# Fitting a minibinder to the toxin HigB-2

The site on HigB-2, a toxin from Bacillota, posed a problem of mixed chemistry. One helix displayed greasy side chains between charged ones, while the neighboring loops offered polar groups and exposed backbone. The 87-residue binder had to cover the former while accommodating the latter. Nothing was measured in a lab: structures and outcomes alike were computed.

Target: MYEIVLYEDIQGNCPIQTFIDELDNKAQHEKNARVQFKQIMFCVEILKGSGTRTGEPYTKHIKEELWELRPGRNRILFFGWRNNTFVLLHAFQKTTRKTPPSEIQKAEREMQDWLNRVGH

Starting binder: RRFSPDEIDSLSRALYVVVARDGDDLPVVRRLVRAARRGEDEFRRALRETFRDEFGDDGDRQFDGLIRRFDRDLIVSVLRRLLRRLQ

The predicted pose of the binder on its target:
Amino acid sequence: MYEIVLYEDIQGNCPIQTFIDELDNKAQHEKNARVQFKQIMFCVEILKGSGTRTGEPYTKHIKEELWELRPGRNRILFFGWRNNTFVLLHAFQKTTRKTPPSEIQKAEREMQDWLNRVGH
Amino acid sequence: RRFSPDEIDSLSRALYVVVARDGDDLPVVRRLVRAARRGEDEFRRALRETFRDEFGDDGDRQFDGLIRRFDRDLIVSVLRRLLRRLQ
């Protein structure tokens, strides 16, 4: 089983936790937010058991170590770290067919920050 | 195909996410197990509809991925275990 770890920046901010907290708050009043939360939970459980061997529709390789998890209309950028660990970097809602270059560049900065502070 | 205990546990938790309703998981799991007794086509239709109900339009995509990855007998055995735990 793979371990899932959430990226935190130097100030202790966790983009994934922030995204999940916003969904959880909306889920009290919105069925669509509850669905999104369950879509994310489903894909994360699949990732924990099978890693990136799942392939599409659950995971897609972006470049080098960078991957995306594909829960519904949301995307979670992540990378493989050390042996059997995935670091979830941040989430965004897909509005275009291709992952925006700005989201990829953000994830690359998050990954580099993690590796510099936590270690390879 | 052979699946590791970790993959089976992961599948069980993933399926629970799909079948869980607010305080009423049992009817969904019971319906799926009954459909499995009736045959492959009825099981497949029932499971796909469960994904559609919970995930909307994304449900078909998630269902297709699941049945490509995991065989029917494994999915049914996991659902039967979930049913026993919920009763």

Each mutant was built on the template, the best design up to that point. All changes were in the binder, and target residues are identified as such.

1. Histidine in place of Ala14 and tryptophan in place of Gln62 were a large predicted loss for binding. Trp62, in helix 4, covered more target surface, but His14 put a ring where a methyl group had met target Phe42 and Ile46. Nearby, Asp6 and Ser10 lost their hydrogen bonds to target backbone, suggesting that helix 1 was crowded.

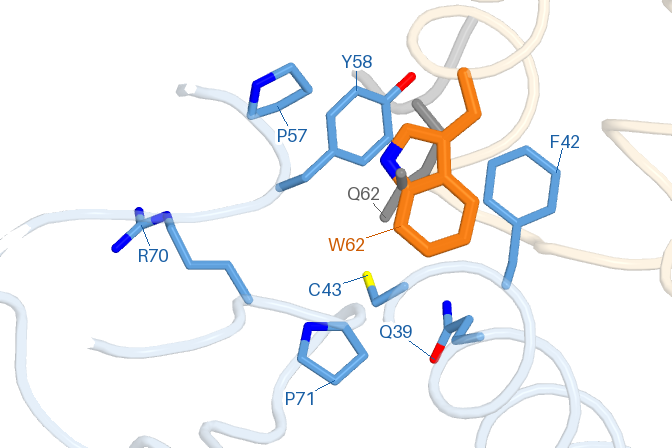
Tryptophan in place of Gln62 near target Phe42, Tyr58 and Pro71, with the old side chain gray, the new one orange and target residues blue. Dashes in these pictures mark polar contacts in a single prediction; some don't hold up in repeat predictions, and the text doesn't count them.

2. Serine in place of Asp6, glycine in place of Ser10 and tryptophan in place of Gln62 gave a gain in predicted affinity. Glutamine had touched target Phe42 and Tyr58; the broad indole also reached Gln39, Cys43, Pro57 and Pro71, plausibly burying more nonpolar surface. Gly10 gave up serine's hydrogen bonds, but Ser6 and Glu7 gained bonds to the backbone of target Gly49. Credit could not be divided, and all three changes entered the template.

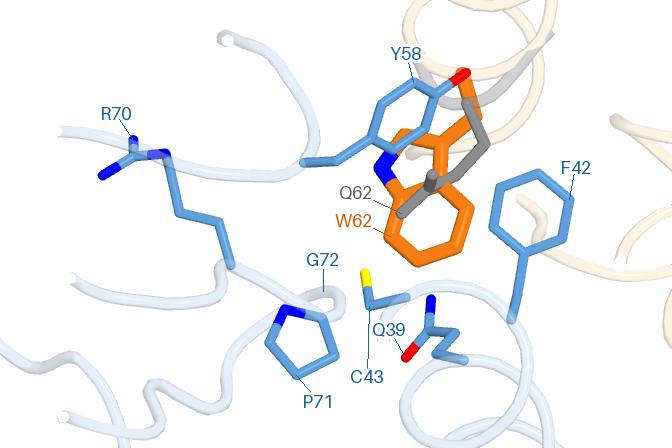
Tryptophan in place of Gln62 among target Gln39, Phe42, Cys43, Tyr58 and Pro71.

3. Glutamine in place of Glu7, asparagine in place of Asp9 and phenylalanine in place of Leu66 were predicted to weaken binding. Neutral Gln7 lost the salt bridge to target Arg53, a plausible cost. Asn9 still touched target Met1, and Phe66 added a contact with target Phe42 without rescuing the mutant.

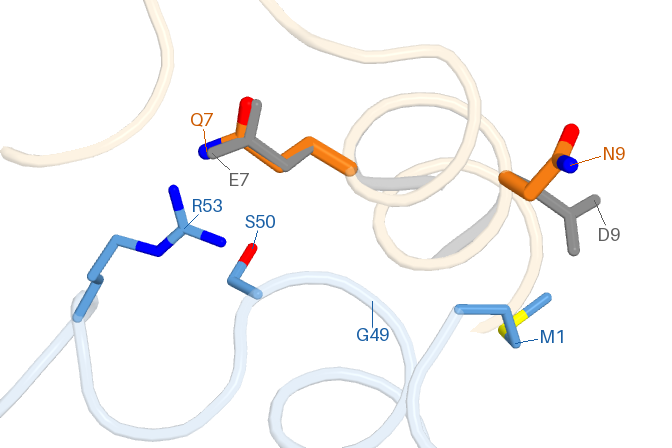
Glutamine in place of Glu7 and asparagine in place of Asp9, with target Met1, Gly49, Ser50 and Arg53.

4. The way I read the prediction, arginine in place of Glu54 with phenylalanine in place of Leu66 was a loss for binding. The charge reversal in helix 3 broke a salt bridge to target Lys38, which also lost its bonds to the backbone of the binder's Val17 and Ala20. Phe66 had now appeared in two weaker mutants, so it may have shared the blame.

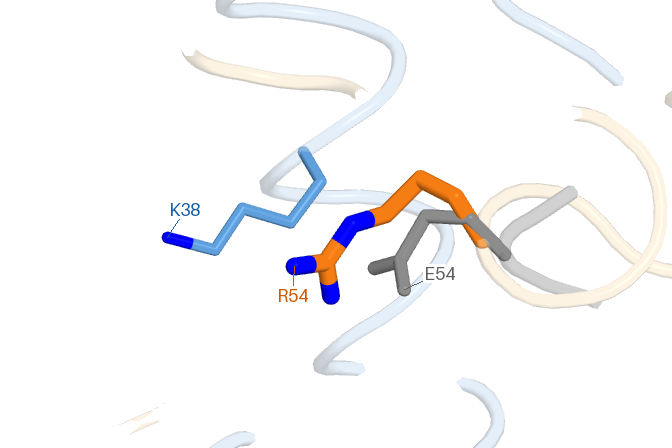
Arginine in place of Glu54 beside target Lys38.

5. Modeling suggested that, with aspartate in place of Gly10, leucine in place of Val17 and serine in place of Asp64, the binder lost much of its affinity. It could no longer be placed reliably. Gly10 had skimmed target Glu45 and Gly49, where an acid might be crowded and repelled. Val17 had nestled against target Lys38, Met41 and Phe42, while Asp64 had no lasting contact.

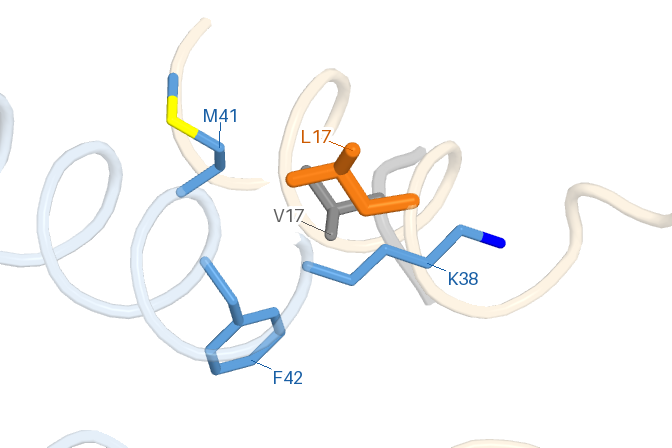
Leucine in place of Val17, with target Lys38, Met41 and Phe42.

6. Glutamine in place of Arg13 and leucine in place of Ala14 ranked far below the template in predicted binding. Gln13 left target Glu45, which Leu14 now touched along with Phe42 and Ile46. The binder's Ser6 let go of target Met1, and Glu7 lost its backbone bond to target Gly49. As with histidine, bulk at position 14 seemed to dislodge the start of helix 1.

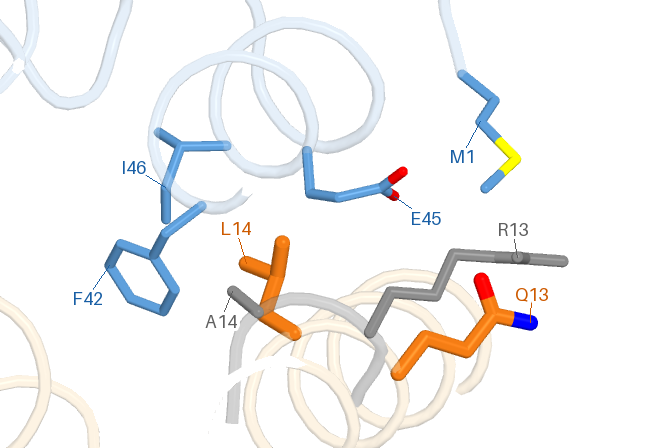
Leucine in place of Ala14 and glutamine in place of Arg13, with target Met1, Phe42, Glu45 and Ile46.

7. Arginine in place of Glu7 and isoleucine in place of Phe70 were a large computed loss for binding. Arg7 forfeited the salt bridge to target Arg53 and only grazed target Gly49 and Ser50. Loop residue Phe70 had merely brushed the target before Ile70 lost touch, so the charge reversal looked the likelier cause.

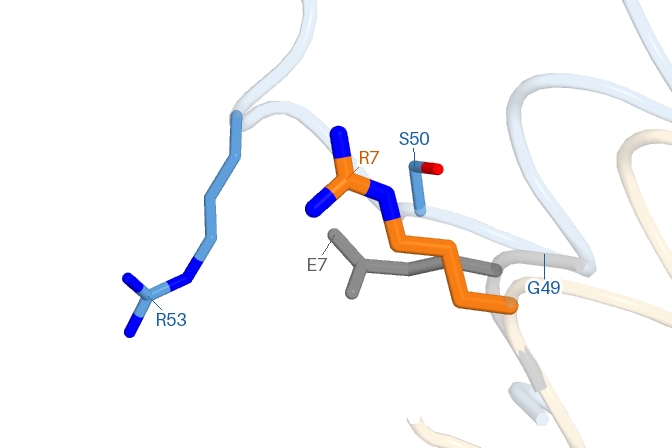
Arginine in place of Glu7 near target Gly49, Ser50 and Arg53.

8. Leucine in place of Val18 and tyrosine in place of Arg69 brought a gain in modeled affinity. Leu18 stayed against target Phe42, and its backbone gained a hydrogen bond to target Lys38. Tyr69 kept arginine's contact with target Thr54 and added Arg53, a neighbor that probably suited a neutral ring better than another positive charge. Both changes joined the template.

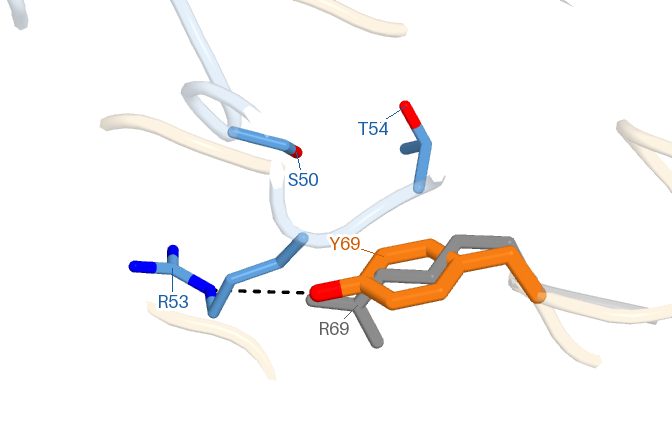
Tyrosine in place of Arg69, with target Ser50, Arg53 and Thr54.

9. On this prediction, glutamate in place of Asp9 and lysine in place of Leu66 made binding much weaker. Glu9 leaned on target Met1, while Lys66 touched target Tyr58 but lacked leucine's backbone bond to it. The binder shifted, and Glu7 lost its salt bridge. A charge at position 66 may have been costly beside the target's nonpolar patch.

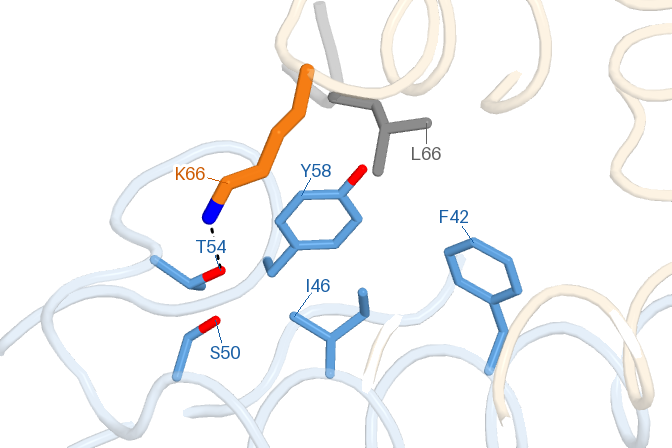
Lysine in place of Leu66, with target Phe42, Ile46 and Tyr58.

10. As I read the model, glutamate in place of Phe51, glutamine in place of Phe55 and valine in place of Arg68 were a severe loss for binding. No dependable arrangement emerged. Both helix 3 rings had covered target Phe42, a job polar side chains would likely do poorly. Valine also could not supply Arg68's hydrogen bond to the backbone of target Glu56.

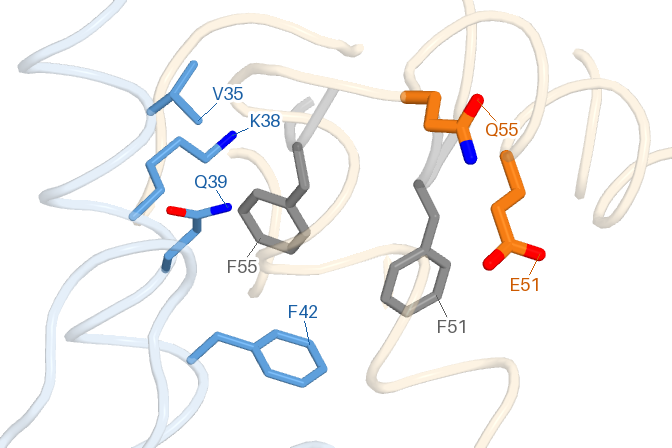
Glutamine in place of Phe55 and glutamate in place of Phe51, overlaid on the template's pose near target Lys38, Gln39 and Phe42.

11. Modeling suggested that aspartate in place of Val17, tyrosine in place of Phe51 and leucine in place of Asp58 cost the binder much of its affinity. Its position was again uncertain. Asp17 put a charge where valine had met target Met41 and Phe42, Tyr51 added a hydroxyl to a nonpolar contact, and Leu58 could not replace aspartate's hydrogen bond to target Gln39. Any of these might have contributed.

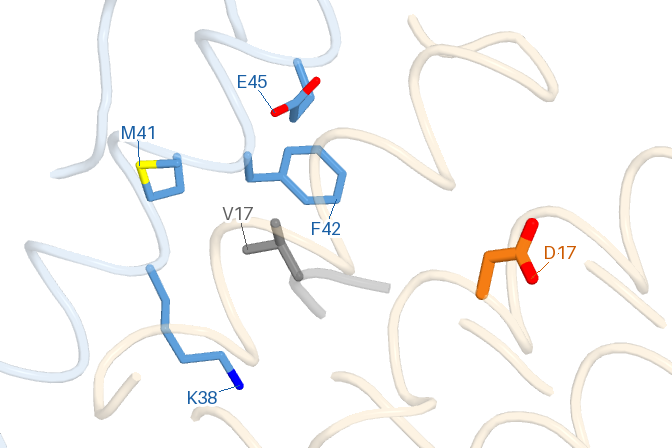
Aspartate in place of Val17, overlaid on the template's pose near target Lys38, Met41, Phe42 and Glu45.

12. Glutamate in place of Arg13 and tyrosine in place of Phe70 came out about level with the template in predicted binding, so neither was kept. Glu13 still touched target Glu45 despite their like charges. Tyr70 reached target Ile46 and hydrogen-bonded to Ser50, but the binder's Glu7 lost its own bond to that serine, perhaps an even trade.

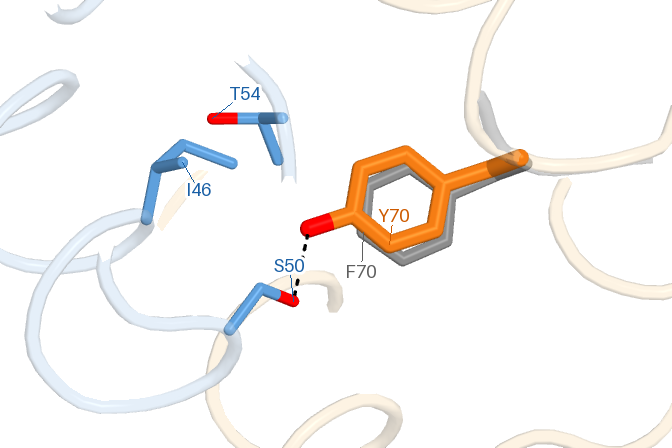
Tyrosine in place of Phe70, with target Ile46, Ser50 and Thr54.

13. Aspartate in place of Ser6 and phenylalanine in place of Trp62 were roughly binding-neutral in the model, and the template stayed. Asp6 held target Met1 but not Gly49. Phe62 kept all of tryptophan's target partners except Pro57, suggesting that a smaller aromatic ring could do the job.

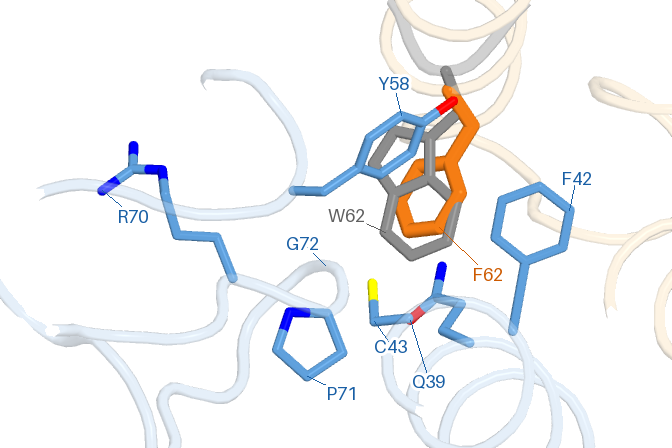
Phenylalanine in place of Trp62 among target Gln39, Phe42, Cys43, Tyr58 and Pro71.

14. Glutamate in place of Asp9, serine in place of Ala20 and asparagine in place of Arg61 left predicted affinity about unchanged and were not adopted. Ser20 kept the loop's backbone bond to target Lys38, while Glu9 and Asn61 rested against target Met1 and Pro57, respectively. Tolerance of Glu9 here pointed to Lys66 as the problem in mutant 9.

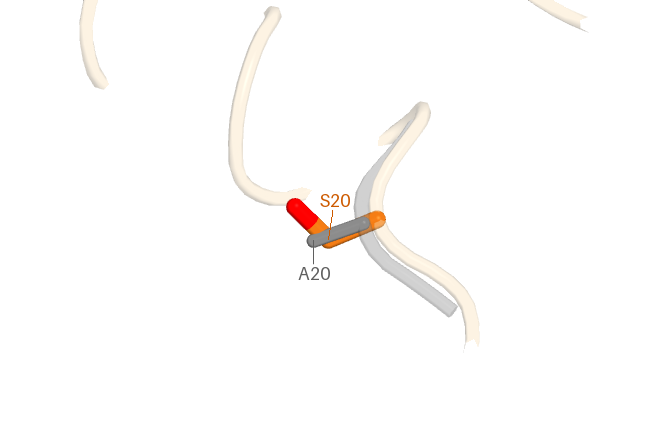
Serine in place of Ala20, with no target residue close enough to draw.

15. On this prediction, aspartate in place of Glu7 and asparagine in place of Arg13 made little difference to binding, leaving the template in place. The shorter acid preserved the salt bridge to target Arg53 and the hydrogen bonds to Gly49 and Ser50, so charge seemed to matter more than length. Asn13 hydrogen-bonded to target Glu45.

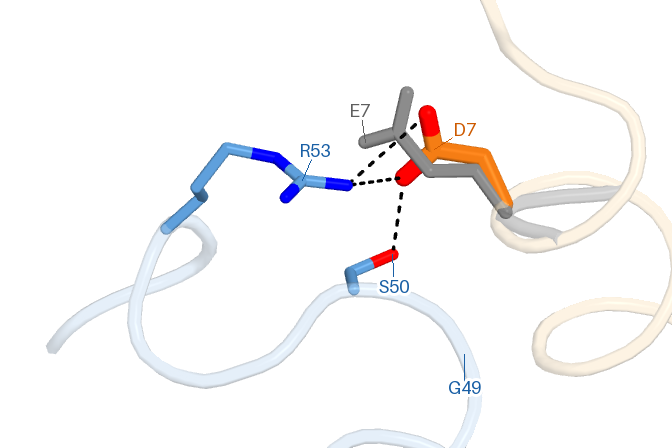
Aspartate in place of Glu7, with target Gly49, Ser50 and Arg53.

16. By my reading, histidine in place of Ser6, arginine in place of Glu7 and serine in place of Arg13 were a heavy predicted loss for binding. His6 held target Met1 but lost Gly49, and Ser13 still touched target Glu45. Arg7 lost all of glutamate's bonds and faced the like charge of target Arg53, making it the main suspect again.

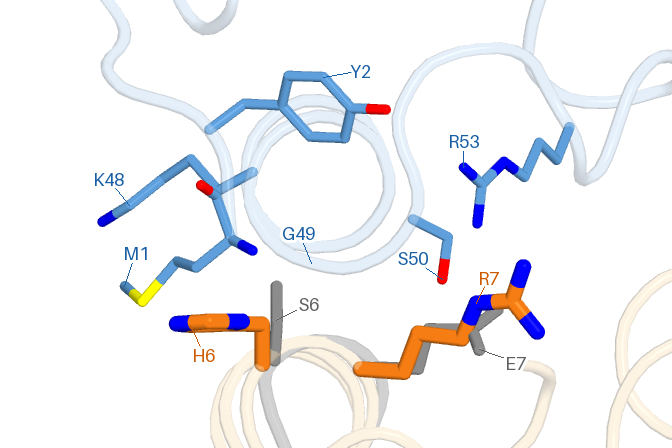
Arginine in place of Glu7 and histidine in place of Ser6, with target Met1, Gly49, Ser50 and Arg53.

17. Modeling suggested that, with alanine in place of both Phe51 and Arg68 and phenylalanine in place of Tyr69, the binder lost affinity. Phe69 kept tyrosine's contacts with target Arg53 and Thr54. The alanines were likelier causes, since Ala51 no longer reached target Phe42 and Ala68 lost the bond to the backbone of target Glu56.

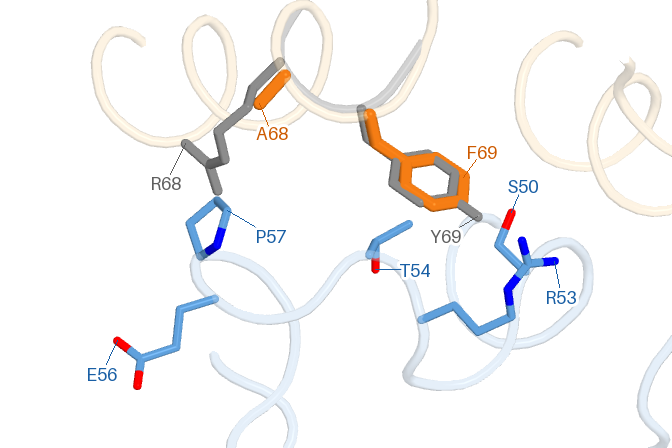
Phenylalanine in place of Tyr69 and alanine in place of Arg68, with target Arg53, Thr54 and Glu56.

The best design was mutant 8, carrying Ser6, Gly10, Leu18, Trp62 and Tyr69. Its interface was modeled with confidence, and its predicted binding was far better than the starting design's.

Final binder: RRFSPSEIDGLSRALYVLVARDGDDLPVVRRLVRAARRGEDEFRRALRETFRDEFGDDGDRWFDGLIRYFDRDLIVSVLRRLLRRLQ

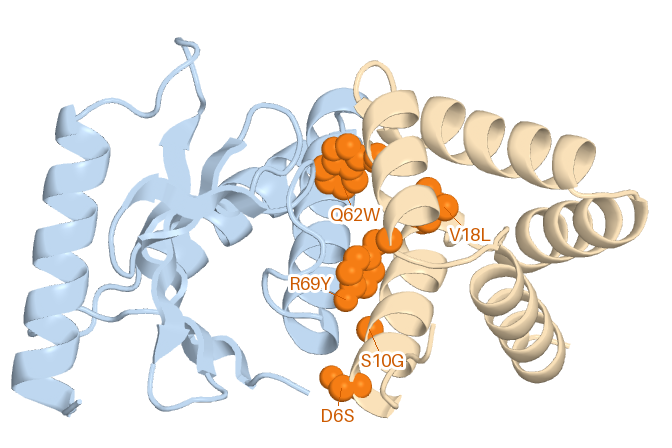
The final complex, with the target pale blue, the binder pale orange and side chains that differ from the start as orange spheres.

The predictions favored a nonpolar cover for target Phe42, built from the binder's Ala14, Val17, Leu18, Phe51 and Phe55, plus tryptophan or phenylalanine at 62. Around it, they favored an acid at 7 for target Arg53, Glu54 for target Lys38, and a neutral ring at 69 against target Arg53 and Thr54. The best design also kept Gly10, Leu66 and the hydrogen bonds from Asp58 and Arg68, whereas positions 9, 13, 20 and 61 accepted some polar substitutions.

Because changes always came in groups, these preferences were inferences. The predictions argued against bulk at 14, positive charge at 7 or 54, lysine or phenylalanine at 66, and polar or truncated replacements for the side chains covering target Phe42.